# Minibinder variants against a glutaredoxin domain-containing protein

The target was a glutaredoxin domain-containing protein from Magnoliopsida.

Target sequence: MADRLAKLSAEKAVVIFTMSQCSMSHTVASLFSDLGVCAAVHELDKDPWGRDMERELARRLGRSPPVPAVFIGGKLIGSTDRVMSLHLSGKLVPMLKGAGAMWL

Starting binder sequence: SPLTPDELLEEIGKLLLEMKKAVEKGDKKRAKKLEKILRKKIKELKKRKGLTAKQKKTKRFFIRFFNKLVALAN

Every structure here was computed, and every binding outcome was inferred from those models rather than measured.

## Around target Met84, His87 and Leu88

The first variant combined two binder substitutions, Leu9→Ser in helix 1 and Lys54→Leu in helix 3. Leu9 had only grazed target Leu88, while Lys54 had lain at the edge of target His87 and Gly90. Predicted binding was much stronger, and this variant became the current lead, with both substitutions carried forward.

Ser9 stayed in marginal contact with target Leu88, and Leu54 lightly touched target Leu35, His87 and Val93. A leucine may suit that largely nonpolar patch better than a charged lysine does. However, the contacts were faint and neither substitution was tested alone, so the gain could not be assigned to either.

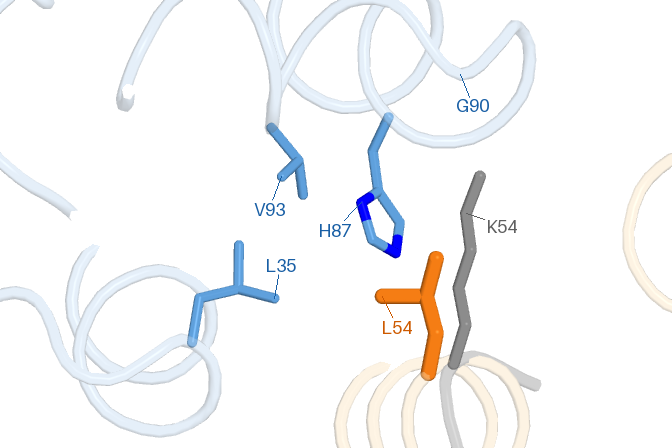
Binder Lys54→Leu is shown near target Leu35, His87, Gly90 and Val93, with the old side chain in gray, the new one in orange and target residues in blue. Dashes in these pictures mark polar contacts in a single prediction; the discussion ignores those that don't recur across predictions.

Gly13→Leu and Glu24→Trp were tried together in binder helix 1. Gly13 had just reached target Met84 and Leu88, and Glu24 had made no consistent contact. Predicted affinity decreased sharply, and the current lead was retained.

Leu13 rested against target Met84 and Leu88, while Trp24 found no regular partner. Binder Lys57 gained a hydrogen bond to the backbone of target Asp34, but binder Leu17 lost target Met84, and binder Lys20 moved away from target Thr80 and Arg63. Added bulk may have shifted how helix 1 sat on the target.

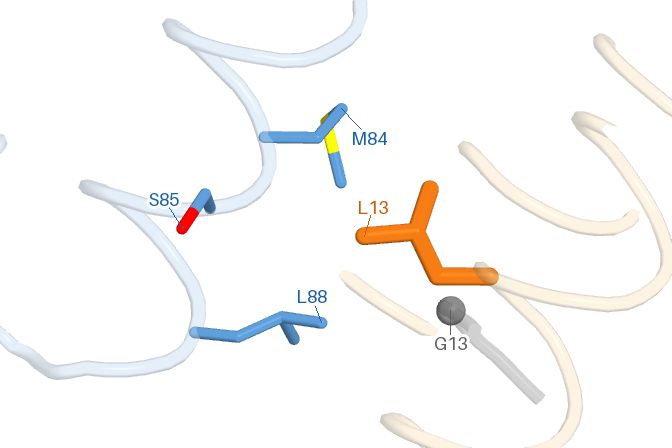
Binder Gly13→Leu is shown with target Met84, Ser85 and Leu88.

The next variant paired Leu17→Val in binder helix 1 with Leu69→Val in helix 3. Leu17 had lain against target Asp81 and Met84, and Leu69 had brushed target Met24. Predicted binding was essentially unchanged, and neither substitution was kept. Both valines preserved the contacts of the leucines, and binder Lys57 again formed a hydrogen bond to the backbone of target Asp34. A shorter nonpolar side chain appeared sufficient at both positions.

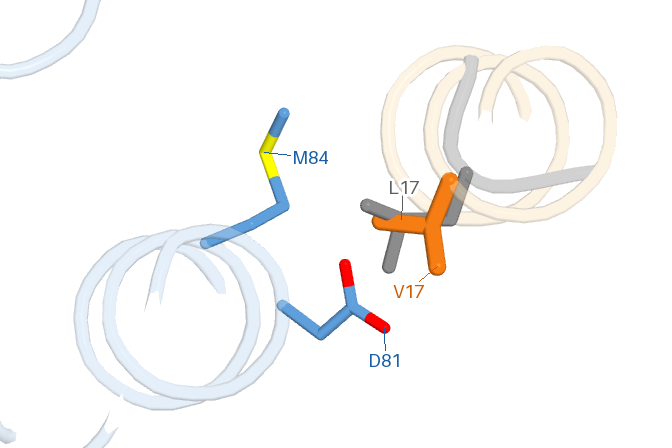
Binder Leu17→Val is shown beside target Asp81 and Met84.

In binder helix 3, Leu54→Phe was combined with Arg60→Gly. Leu54 had made light contact with target Leu35, His87 and Val93, and Arg60 had formed a salt bridge with target Asp34. Predicted affinity held about level, leaving the current lead in place. Phe54 packed against target His87, whereas Gly60 had no lasting contact. Either the salt bridge contributed little or the new aromatic packing offset its loss.

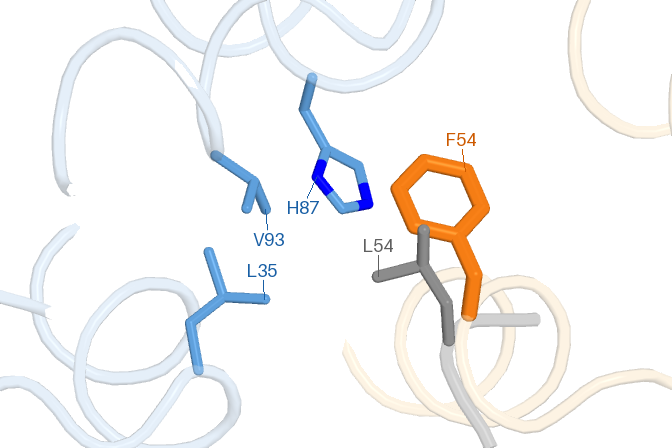
Binder Leu54→Phe is shown with target Leu35, His87 and Val93.

Glu10→Val replaced a residue in binder helix 1 that had only skimmed target Leu88. There was no appreciable change in predicted binding, and the substitution was not adopted. Val10 touched the same leucine just as faintly, probably too little for a nonpolar side chain to bury useful surface.

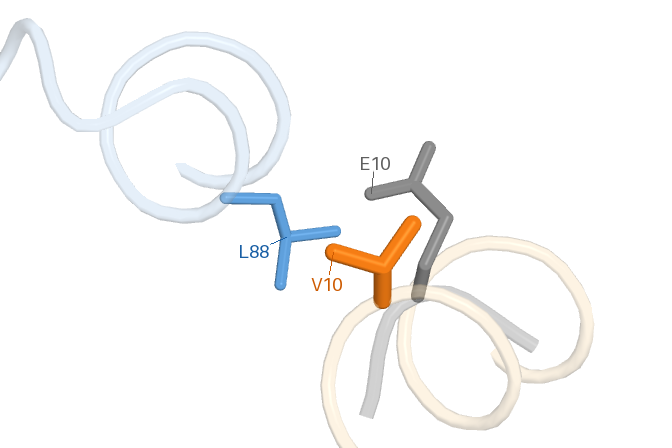
Binder Glu10→Val is shown near target Leu88.

Another variant carried Ser9→Asn in binder helix 1 and Thr58→Arg in helix 3. Ser9 had been at the fringe of target Leu88, while Thr58 had both packed against target His87 and formed a hydrogen bond with it. Predicted binding was much weaker, and the pair was dropped.

The binder could not be placed reliably on the target, so no new contacts could be read. A long, charged arginine would plausibly fail to reproduce the close fit of threonine against the histidine, although a contribution from Asn9 could not be excluded.

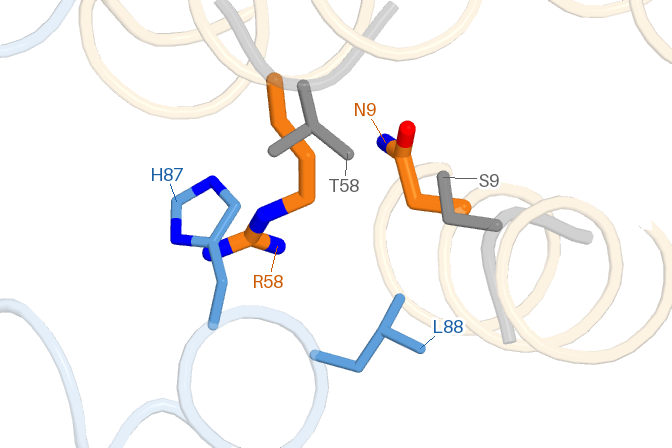
Binder Thr58→Arg and Ser9→Asn are shown with target His87 and Leu88.

## The end of helix 3 and the middle of helix 1

Near the binder's C terminus, Leu72→Tyr changed a residue that had made glancing contact with target Ser23. Predicted affinity decreased, so leucine stayed. Tyr72 had no persistent contact with the target, and the loss of so faint an interaction did not readily explain the result.

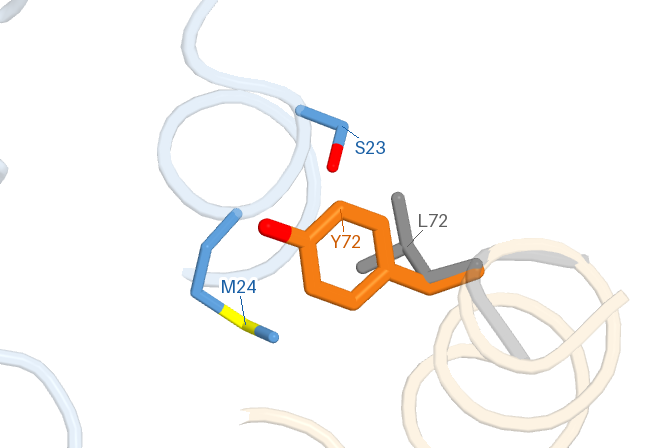
Binder Leu72→Tyr is shown near target Ser23 and Met24.

Gly13→Leu was then made alone, at the binder position that had lain just within reach of target Met84 and Leu88. This variant had weaker predicted binding than the current lead and was set aside.

Leu13 again packed against both target residues, but binder Leu17 lost target Met84, and binder Lys20 lost its packing with target Thr80 and its salt bridge to target Asp81. Glycine probably let helix 1 approach closely, so that a larger residue made contacts at its neighbours' expense. The decline was smaller than with Glu24→Trp included, suggesting that tryptophan had added a cost in that pairing.

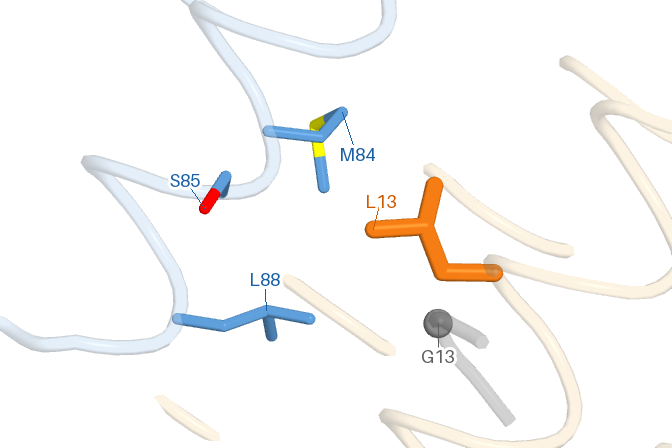
Binder Gly13→Leu is shown beside target Met84, Ser85 and Leu88.

## The target's Asp34 and Leu88 patches

Lys57→Ile altered a residue in binder helix 3 that had rested against target Asp34. Predicted affinity increased greatly, and the variant became the current lead, now carrying Ser9, Leu54 and Ile57.

Ile57 kept the contact with target Asp34 and also packed against target Leu35, while binder Lys68 gained contact with target Met24. A lysine beside an aspartate can look favourable, but this pair had shown no salt bridge. The position seemed better served by a branched nonpolar side chain that could cover the adjacent leucine.

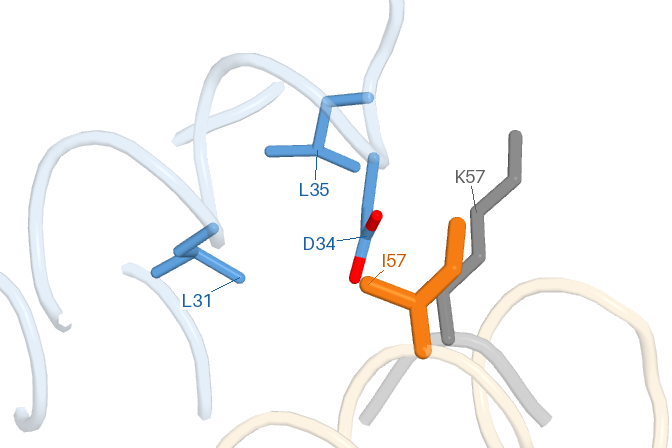
Binder Lys57→Ile is shown with target Leu31, Asp34 and Leu35.

On this background, Glu10→Ile revisited the binder glutamate at the margin of target Leu88. Predicted binding stayed about the same, and glutamate was retained. Ile10 made no regular contact with the target. Together with the valine variant, this suggested that position 10 lay outside the useful packing surface.

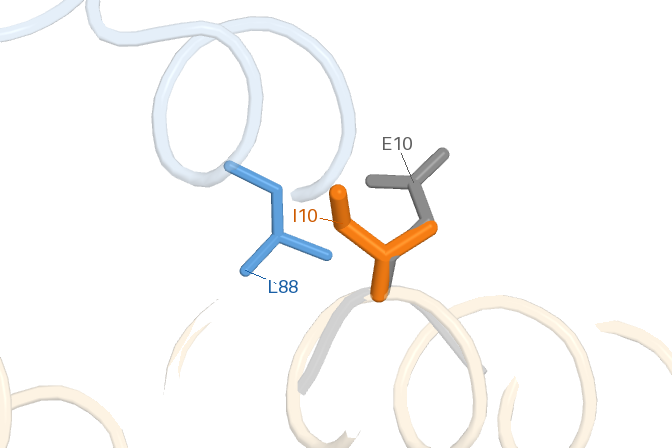
Binder Glu10→Ile is shown near target Leu88.

Phe62→Leu removed an aromatic ring in binder helix 3 that had sat against target Met84 and Leu88. The effect on predicted affinity was negligible, and the current lead kept phenylalanine. Leu62 held on to target Met84 but not Leu88, and binder Lys20 added packing against target Asp81. A sizeable aliphatic side chain could apparently stand in for the ring.

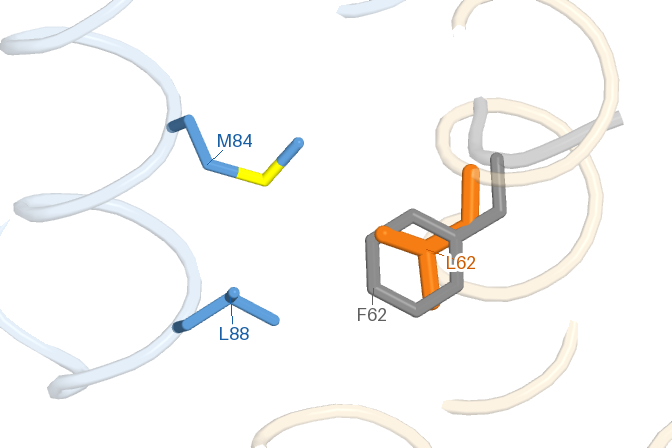
Binder Phe62→Leu is shown with target Met84 and Leu88.

Arg60→Tyr replaced a binder arginine in helix 3 that had been paired with target Asp34 in a salt bridge. Predicted binding became far weaker, and the substitution was rejected. No dependable model of the complex emerged.

Tyrosine could not supply the positive charge, but glycine had been tolerated here alongside Leu54→Phe in an earlier background. Loss of the salt bridge was therefore an uncertain explanation by itself, and the bulky, rigid ring may also have fitted poorly against this polar part of the target.

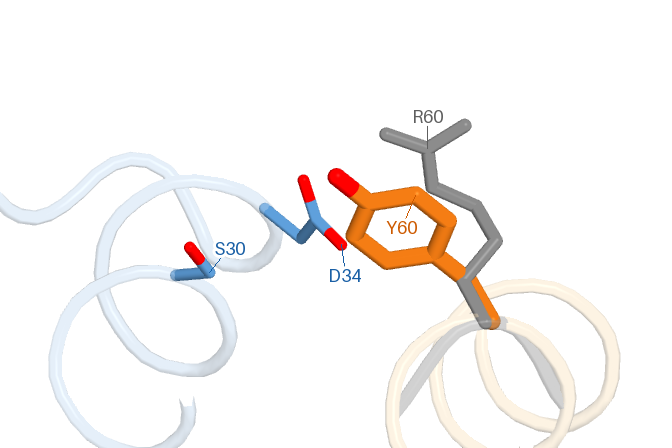
Binder Arg60→Tyr is shown near target Ser30 and Asp34, with the variant overlaid on the earlier design's pose.

Ile57→Val shortened the binder side chain that had covered target Asp34 and Leu35. Predicted affinity was comparable to that of the current lead, which kept isoleucine. Val57 preserved both contacts, although binder Lys68 no longer packed against target Met24. This suggested that the benefit of replacing Lys57 had come mainly from local nonpolar packing rather than from that distant contact.

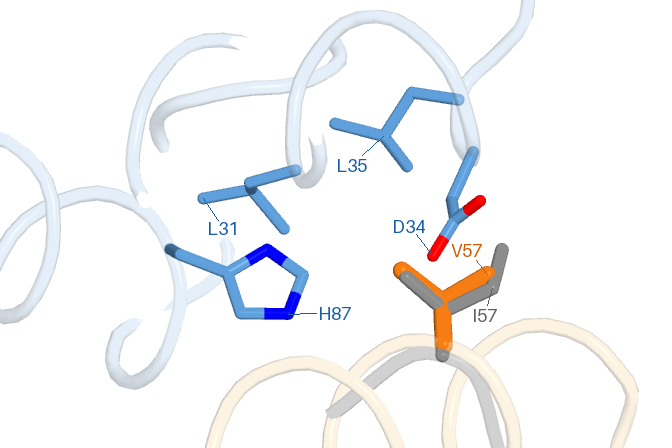
Binder Ile57→Val is shown with target Leu31, Asp34, Leu35 and His87.

## The rim of the interface

Glu24→Phe changed a residue in binder helix 1 that, in the current lead, had lightly touched target Arg63. Predicted binding was neither clearly stronger nor weaker, and the substitution was left out. Phe24 only grazed target Ser23 and Met24, and binder Lys68 lost its packing against target Met24. An aromatic ring could thus be accommodated here, but it probably buried too little surface to help.

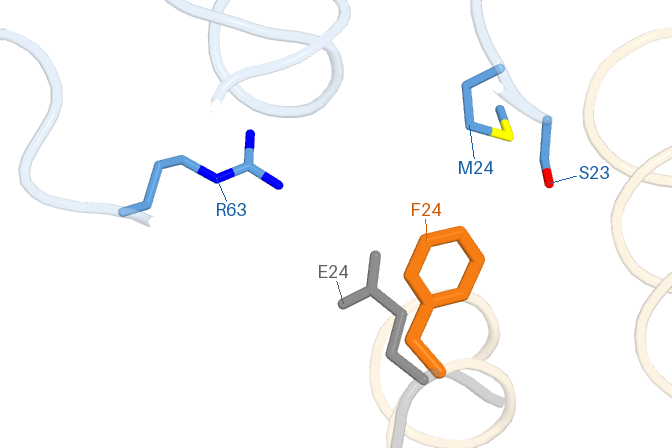
Binder Glu24→Phe is shown with target Ser23, Met24 and Arg63.

Leu54→Ile moved the branch point of the binder side chain that had bordered target Leu35, His87 and Val93. Predicted affinity remained much as before, and leucine was kept. Ile54 made the same light contacts, while the packing between binder Lys68 and target Met24 again disappeared. The loose fit seemed not to distinguish between the two isomers.

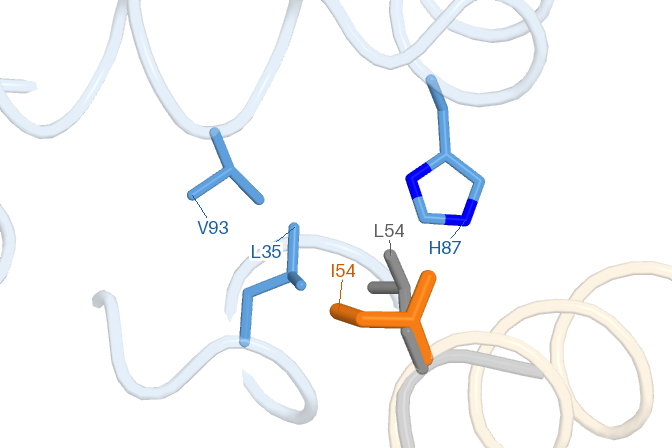
Binder Leu54→Ile is shown beside target Leu35, His87 and Val93.

## The binding face of helix 3

Phe62→Ser and Lys68→Arg were introduced together in binder helix 3. Phe62 had packed against target Met84 and Leu88, and Lys68 against target Ser23 and Met24. A large decrease in predicted affinity followed, and neither substitution was carried forward.

The binder's position on the target was too uncertain to assign contacts. Since leucine had sufficed at position 62, a small polar serine may have left the hydrophobic patch uncovered. Arg68 preserved the positive charge, but its effect was not isolated.

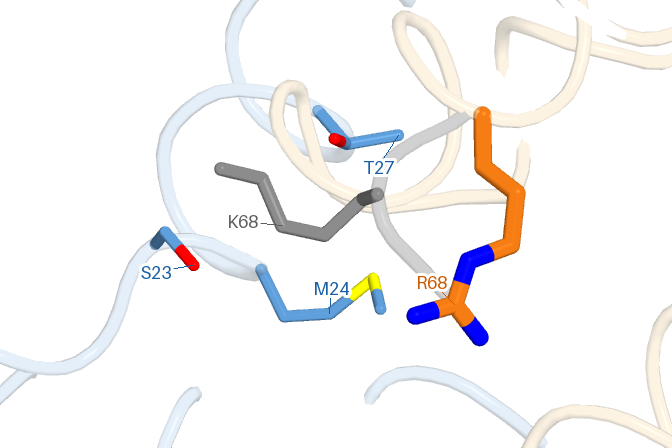
Binder Lys68→Arg is shown near target Ser23, Met24 and Thr27, with the variant superimposed on the earlier design's pose.

Lys21→Gln in binder helix 1 was paired with Phe62→Tyr in helix 3. Lys21 had lacked a consistent target partner, whereas Phe62 had covered target Met84 and Leu88. Binding was predicted to be much weaker, so the current lead stood.

Gln21 likewise had no regular contact, and Tyr62 still lay against both target residues. Elsewhere, binder Leu16 lost its packing with target Met84, and binder Lys20 with target Thr80. The added hydroxyl may have been awkward in this nonpolar site and displaced helix 1, though Gln21 could also have played a part.

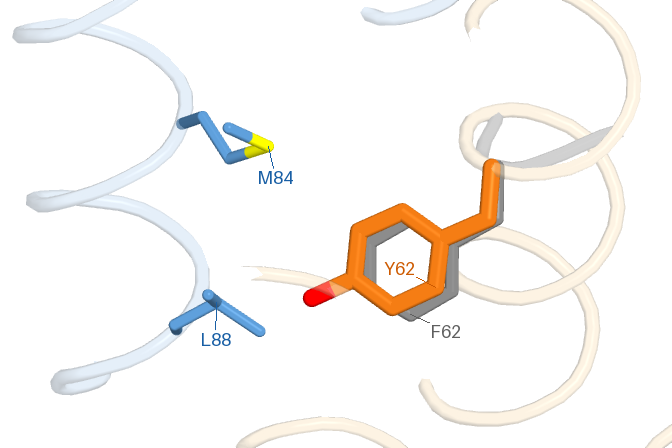
Binder Phe62→Tyr is shown with target Met84 and Leu88.

## The whole interface

The best design overall carried Leu9→Ser, Lys54→Leu and Lys57→Ile. Its predicted binding was much stronger than that of the starting design, and its interface was modelled with confidence.

Final binder sequence: SPLTPDELSEEIGKLLLEMKKAVEKGDKKRAKKLEKILRKKIKELKKRKGLTALQKITKRFFIRFFNKLVALAN

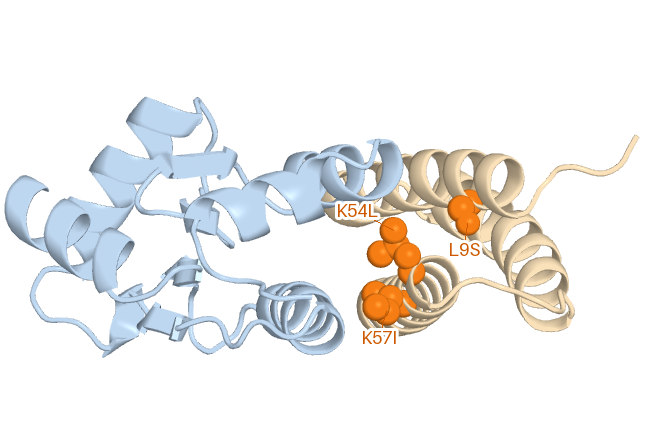
The whole final complex is shown with the target in pale blue, the binder in pale orange and the side chains that differ from the start as orange spheres.

The predictions favoured a binder with a hydrophobic face centred on target Met84, which was contacted by binder Leu16, Leu17, Phe61, Phe62 and Phe65. Binder Phe61 extended this face to target Thr27 and Leu31, Phe62 to target Leu88, and Phe65 to target Met24 and Thr80. The clearest single preference was for a branched nonpolar residue, isoleucine or valine, at binder position 57 beside target Leu35. Binder position 62 accepted phenylalanine or leucine, position 17 leucine or valine, and position 54 leucine or isoleucine.

Polar contacts bordered this face in the favoured model. Binder Thr58 formed a hydrogen bond with target His87, binder Arg60 and Arg64 made salt bridges with target Asp34, and binder Lys20 made one with target Asp81. Extra hydrophobicity at the peripheral binder positions 10 and 24 brought no predicted benefit.

The predictions also favoured keeping glycine rather than leucine at binder position 13, and avoiding tyrosine at positions 60 and 72. With less certainty, because the substitutions came in pairs, they argued against arginine at binder position 58 and against serine or tyrosine at position 62.